# Designing a nanobody against a SAR86 methyltransferase

The target is a methyltransferase from a SAR86 cluster bacterium.

Target sequence: MSKTIKDMWVSSCGKYTLILGDWNECVSEIDISNADLILTDPPYGIKHKCNYDNRGRSRMAKSKDYPDVFGDNEPYDPRRLLALGLPSIIWGANHFASRLPDSGGWLVWDKLRPDDLDQATCELAWTNCVKGVRRYAHLWNGFMRESERKQNYHPTQKPVALMSWCLQTRWTKGFKLVLDPYAGSGPVGVACAKSGIGYIGIEREESYFNIAKSRIQKELAANLFVGNP

Starting nanobody, numbered sequentially along the chain: EVQLVESGGGLVQPGGSLRLSCAASGGTFSPYAVGWFRQAPGKEREFVAAINLLLGVAAYADSVKGRFTISADNSKNTAYLQMNSLKPEDTAVYYCAKYEDGTVSDWGQGTLVTVSS

Predicted structure:
Amino acid sequence: MSKTIKDMWVSSCGKYTLILGDWNECVSEIDISNADLILTDPPYGIKHKCNYDNRGRSRMAKSKDYPDVFGDNEPYDPRRLLALGLPSIIWGANHFASRLPDSGGWLVWDKLRPDDLDQATCELAWTNCVKGVRRYAHLWNGFMRESERKQNYHPTQKPVALMSWCLQTRWTKGFKLVLDPYAGSGPVGVACAKSGIGYIGIEREESYFNIAKSRIQKELAANLFVGNP
Amino acid sequence: EVQLVESGGGLVQPGGSLRLSCAASGGTFSPYAVGWFRQAPGKEREFVAAINLLLGVAAYADSVKGRFTISADNSKNTAYLQMNSLKPEDTAVYYCAKYEDGTVSDWGQGTLVTVSS
């Protein structure tokens, strides 16, 4: 018997779905035939391994890290997402770029950080549906840690505004139903709710499933006061 | 308060079919969400199927995919589970689930399905 799907949440308006399950184990058990865009942020657990290369003396950064990770461990493999054949925006893609087709489309989140050599100032997404390299500058109110003290206790989450921007380009604004196999705390789902776009999220951790649900529900309640949906 | 009443259970031979129904009274189903769960003797309640009727998103437990089909008829305020190619392992009490505010809020009393020779 399958233990991969444990629950499904559907919003009262019907447009927002969260599935409690592991995408890699349950994709064949979910009918997603109506989804028309992938927008997702897969886990980056493998970046720690990619940043450590014990085989060489010369620091040839990312190229040496990629071969070791792909060969020895369970690095993130985007091929299951690509096999769906959908328009896609995949965050963190610089960490697994060798497993992606070449694309002229990349999205850049410029965090507007002070010049700090120990931390990345930008994050990247691969896309097959947005043309060209596009940049979104979005500073958290103050430094990222300071913004998390005020509202958010999860320091690695991407901003809802970033996900909203992904949905509002001239290449993406016509999509109706977003698939997010790695929902996390739900920033994509919240962005979809803000824009009245349908959403299917999958999350394997029950605590994050409940956080994403609550955030989407809160956004939908706010939309009622402004007459959306 | 909405009450859920399941029906259509019974004794059936392996390879047979049953159609379970779940009627809501005292209110309506959510027009968009229907779920079914089951509990075998001595086991925990487990997910069987759920559907978002608006989006066409359906999810099935691996053990029933291809054999069971979830559906609903809003004009009759009734949800269904079509069960084909039944196996002894499908023997359980089947519960329909009402979604309210996007979460299962109520269960029916259940209908027993027994699959045996």

All structures here are computed, and every effect on binding is a prediction rather than a measurement.

1. The first step swaps the binder's threonine 103 to aspartate. Thr103, in the CDR3 loop, only grazes the target's Trp9, Val10 and Lys213. Computed binding goes up, and the variant becomes the parent, the design on which further swaps are made. Asp103 forms a salt bridge with Lys213, so the gain probably comes from placing a negative charge beside a positive one.

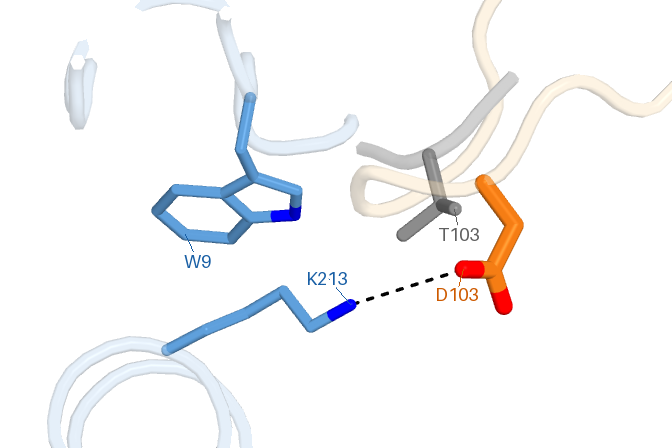
Threonine 103 (gray) to aspartate (orange), with target Trp9 and Lys213 (blue). Dashes in these pictures mark polar contacts in a single prediction; a bond that most other predictions lack is treated as absent in the text.

2. In CDR2, asparagine 52 and glycine 56 both change to histidine. Asn52 rests against target Val10 and hydrogen-bonds to Thr17 and the Gly14 backbone, while Gly56 brushes target Asp31 and Asn34. By the model, the variant is far less likely to bind, and the parent stays. No reliable complex emerges. Either ring might crowd its site, and the two effects cannot be separated.

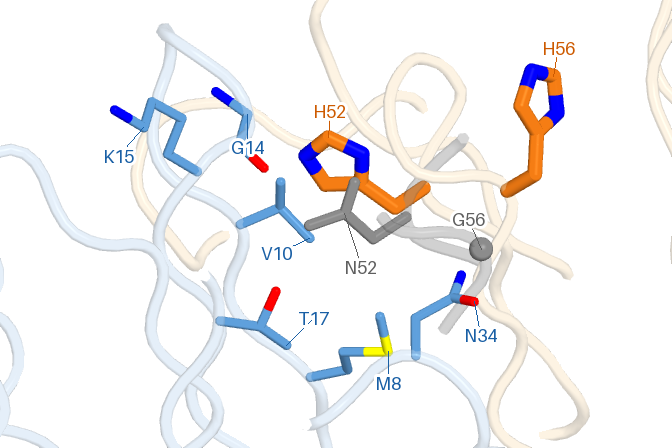
Asparagine 52 and glycine 56 to histidine, overlaid on the parent's pose near target Val10, Gly14, Thr17 and Asn34.

3. This step pairs tyrosine 32 to phenylalanine with leucine 55 to isoleucine. Tyr32, in CDR1, lies along the target loop of Ser12, Cys13 and Gly14. Leu55, in CDR2, contacts target Lys15 and Leu177, and its backbone hydrogen-bonds to Asn34. Computed binding goes down. Phe32 keeps the loop contacts and binder Asp62 gains one with target Thr4, but Ile55 loses Lys15. The altered branching or the missing tyrosine hydroxyl could be responsible.

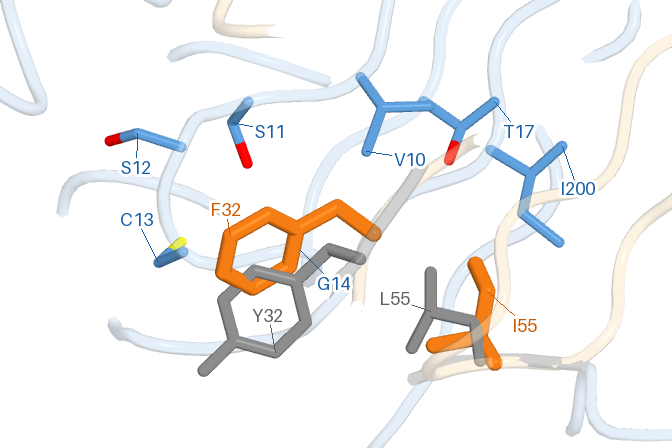
Tyrosine 32 to phenylalanine and leucine 55 to isoleucine, with target Ser12, Cys13, Gly14 and Ile200.

4. Next comes leucine 54 to arginine, at a CDR2 position that presses against target Gly14. Computed binding falls sharply, and the model cannot place the binder with confidence. A long, positive side chain may be unwelcome so near target Lys15, although no contact confirms this.

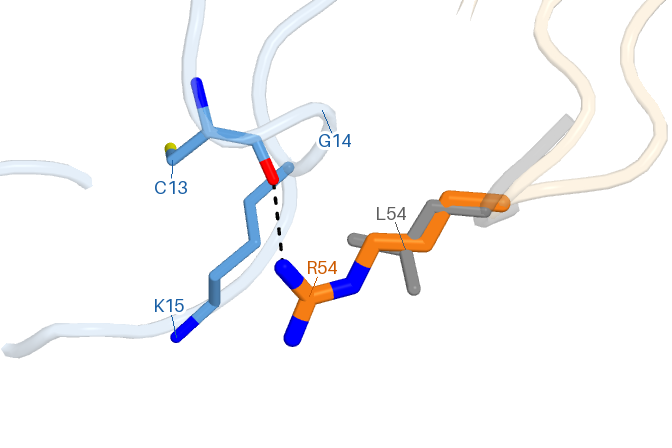
Leucine 54 to arginine, with target Cys13, Gly14 and Lys15.

5. Tyrosine 32 and asparagine 52 both change to serine. In the parent, Tyr32 covers the target's Ser12 to Gly14 stretch, and Asn52 meets target Val10, Gly14 and Thr17. The model rates the pair much less likely to bind and finds no dependable arrangement. Serine can hydrogen-bond, but it may be too short to replace one or both residues.

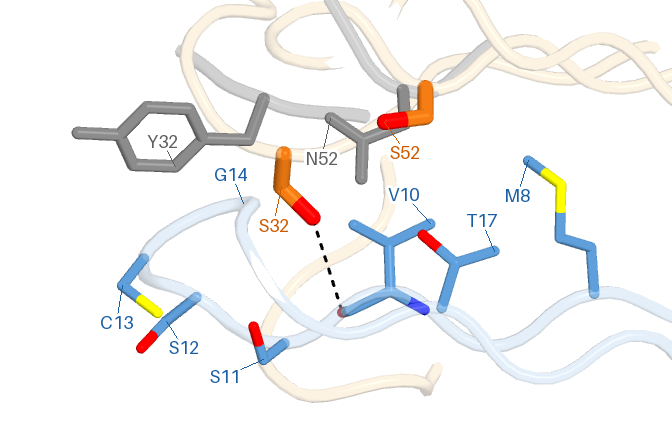
Tyrosine 32 and asparagine 52 to serine, with target Val10, Ser12, Gly14 and Thr17.

6. The swaps are isoleucine 51 to valine and leucine 54 to threonine, both in CDR2. Ile51 has only marginal contact with target Met8, whereas Leu54 sits against target Gly14. Computed binding drops steeply, leaving the bound geometry uncertain. The shorter, more polar threonine may cover Gly14 poorly, though Val51 could also contribute.

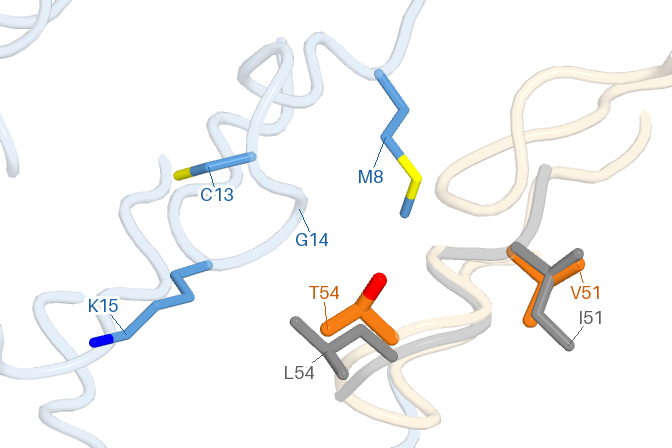
Isoleucine 51 to valine and leucine 54 to threonine, with target Met8, Gly14 and Lys15.

7. A single swap, leucine 54 to valine, alters the same contact with target Gly14. This variant is far less likely to bind, by the model, and yields no trustworthy complex. Since valine is also nonpolar, hydrophobicity alone seems insufficient. Taken with arginine and threonine, the result suggests that leucine's length and shape matter for reaching a glycine, which offers only backbone.

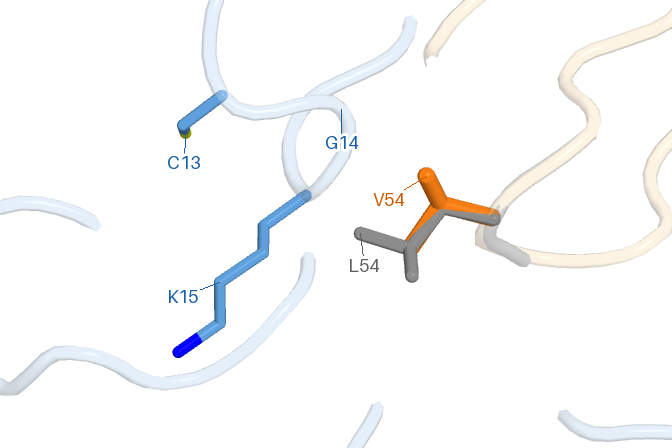
Leucine 54 to valine, with target Cys13, Gly14 and Lys15.

8. This step combines glycine 56 to histidine with glycine 102 to tryptophan. Gly56 skims target Asp31 and Asn34, and Gly102, in CDR3, skims target Trp9 and Val10. Computed binding goes far down. Trp102 leans on target Lys213 and Gln217, and binder Lys65 gains a salt bridge with target Glu29. However, binder Ala58 and Tyr60 lose their backbone hydrogen bonds to target Asp31 and Glu29, respectively. Added bulk plausibly shifts the binder, costing more than the new contacts repay.

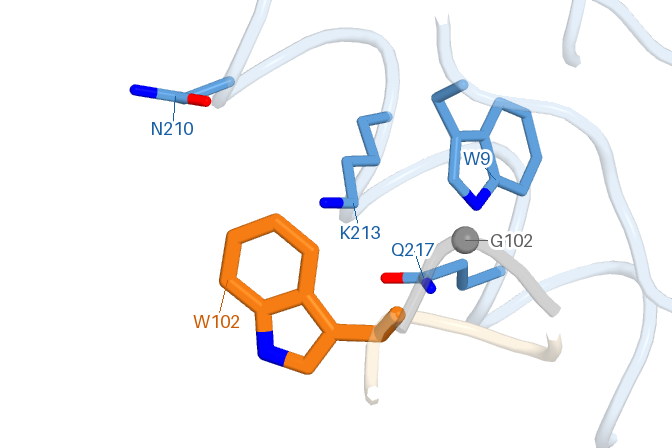
Glycine 102 to tryptophan, with the parent overlaid on the new pose near target Trp9, Lys213 and Gln217.

9. Tyrosine 32 changes to serine and glycine 56 to leucine. Tyr32 lies on target Ser12, Cys13 and Gly14, and Gly56 just reaches target Asp31 and Asn34. The result is a large fall in computed binding. Ser32 and Leu56 make only faint contact. Despite some new contacts elsewhere, binder Leu55 leaves target Lys15, and the backbone bonds to target Asp31 and Glu29 vanish again. Both variants that lose these bonds enlarge residue 56, hinting that glycine helps preserve them.

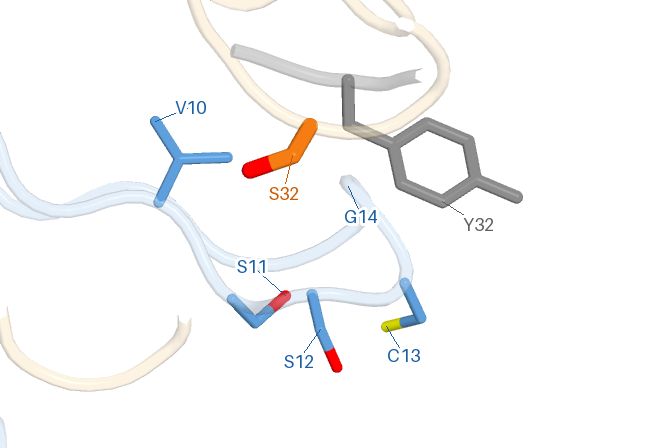
Tyrosine 32 to serine, with target Val10 through Gly14.

10. The swap is alanine 59 to methionine, in CDR2. Ala59 lightly touches target Ile5, Met8, Ile19 and Glu29. Binding becomes much less likely, by the model, and no convincing placement is found. Although these mostly nonpolar neighbors suit methionine chemically, there is probably room only for a small side chain.

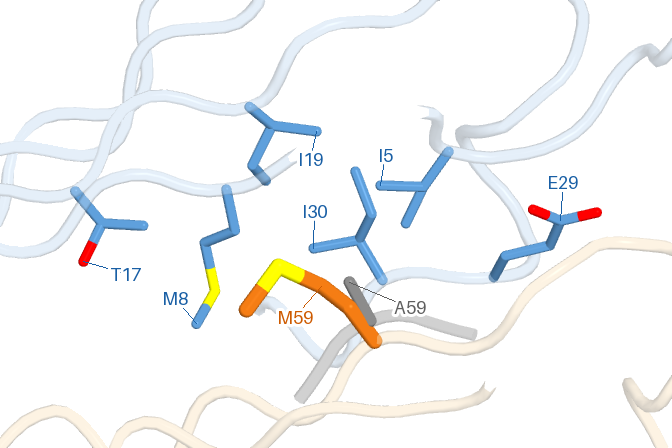
Alanine 59 to methionine, with target Ile5, Met8, Ile19 and Glu29.

11. Asparagine 52 changes to glycine and glycine 56 to alanine. Asn52 contacts target Val10 and hydrogen-bonds to Gly14 and Thr17, while Gly56 sits at the fringe of target Asp31 and Asn34. Computed binding goes down heavily, with no reliable structure to inspect. Removing the asparagine side chain is a plausible cause, but the added methyl at position 56 may matter too.

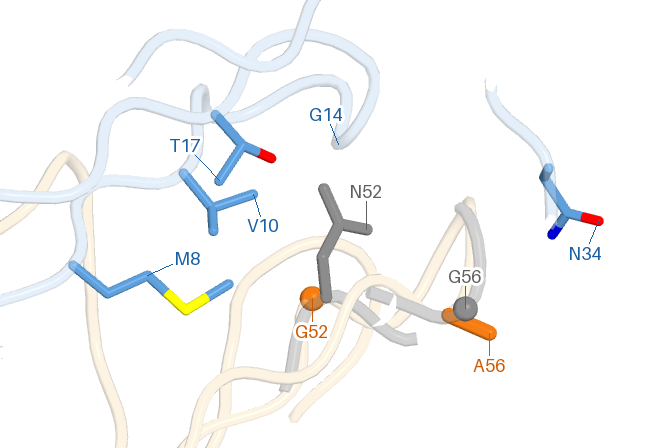
Asparagine 52 to glycine and glycine 56 to alanine, with target Val10, Gly14, Thr17 and Asn34.

12. Tyrosine 32 to glutamine, on its own, replaces the ring lying across target Ser12, Cys13 and Gly14. The model finds this variant far less likely to bind. Gln32 retains only Ser12, and binder Asp62 moves away from the like-charged target Glu29 and meets Thr4. A flexible amide is apparently a poor substitute for the broad ring.

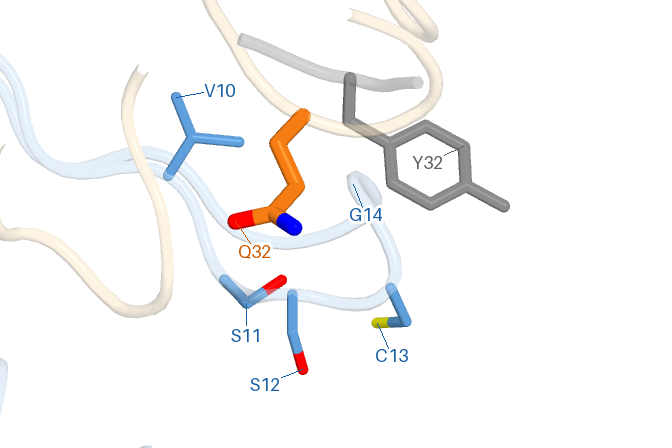
Tyrosine 32 to glutamine, with target Val10 through Gly14.

13. This step joins alanine 50 to tryptophan with glycine 102 to histidine. Ala50, in CDR2, nestles against target Met8, and Gly102 grazes target Trp9 and Val10. Computed binding plunges, and the model settles on no credible complex. Tryptophan may overfill the space beside Met8, though the histidine could share the blame.

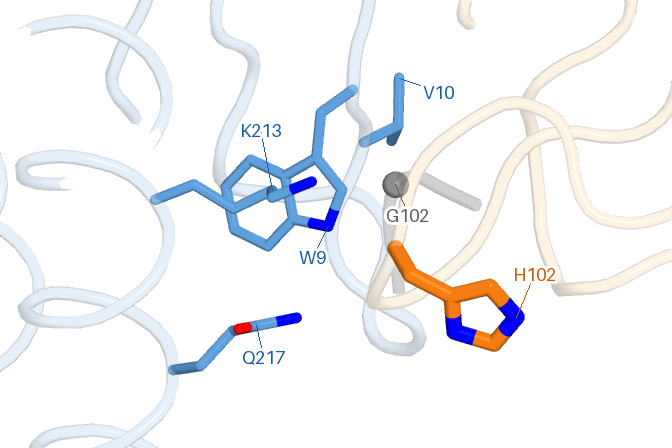
Glycine 102 to histidine, with target Trp9, Val10, Lys213 and Gln217.

14. The swap of tyrosine 32 to proline again replaces the residue covering target Ser12, Cys13 and Gly14. Computed binding goes down, so the parent is still the design from step 1. Pro32 contacts target Ser11 and Ser12, and its small ring probably replaces tyrosine only in part. The contacts do not clearly explain why it costs less than glutamine.

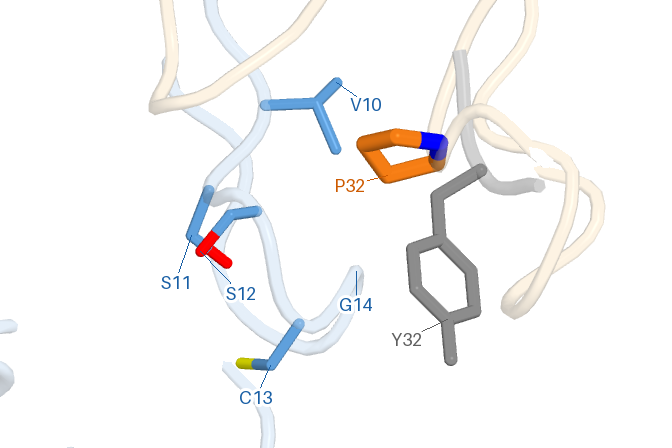
Tyrosine 32 to proline, with target Val10 through Gly14.

15. Alanine 58 changes to serine and tyrosine 99 to leucine. Ala58, in CDR2, pairs backbone to backbone with target Asp31, and Tyr99, in CDR3, scarcely reaches target Asp7 and Met8. Computed binding goes up greatly, and the variant becomes the parent. Ser58 keeps the Asp31 bond, while Leu99 fits against target Met8 and Val10. The backbones of Leu99 and binder Asp101 now hydrogen-bond to that of Val10. Asp101 also meets target Ser12, though its backbone releases target Gln217. Binder Tyr32 trades its contacts with Cys13 and Gly14 for a hydrogen bond to the Ser12 backbone. Leucine plausibly lets CDR3 settle onto the target's nonpolar strand, but neither swap is tested alone.

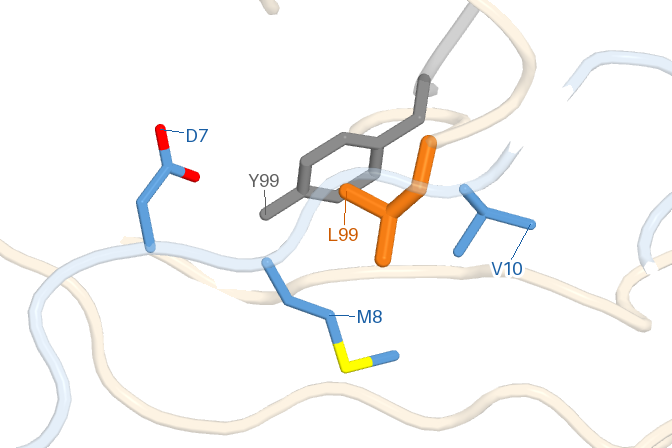
Tyrosine 99 to leucine, with target Asp7, Met8 and Val10.

The best design overall carries Ser58, Leu99 and Asp103. By the model, it is far more likely to bind than the starting nanobody, and its interface is predicted with confidence.

Final sequence: EVQLVESGGGLVQPGGSLRLSCAASGGTFSPYAVGWFRQAPGKEREFVAAINLLLGVSAYADSVKGRFTISADNSKNTAYLQMNSLKPEDTAVYYCAKLEDGDVSDWGQGTLVTVSS

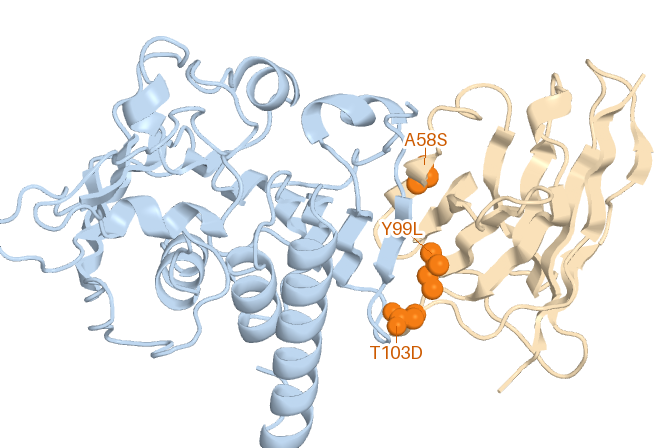
The final complex, with the target pale blue, the binder pale orange and the changed side chains as orange spheres.

For this target, the predictions favor a binder that covers Met8 and Val10 with modestly sized nonpolar side chains, here Ala33, Ala50 and Leu99. They also favor a negative charge at binder position 103, facing target Lys213. Backbone pairing appears to hold the interface in register, linking binder residues 58 and 60 to target Asp31 and Glu29, and binder residues 99 and 101 to target Val10. Framework Phe47, never varied, rests on target Ile5 and Lys6.

Around the target's Ser12 to Lys15 loop, single swaps support keeping the binder's aromatic Tyr32 and aliphatic Leu54. The hydrogen-bonding Asn52 and nonpolar Leu55 also seem worth keeping, though that evidence comes from paired swaps. The predictions disfavor extra bulk at binder position 59 and, less certainly, at 50, 56 and 102, as well as new contacts gained at the expense of backbone pairing.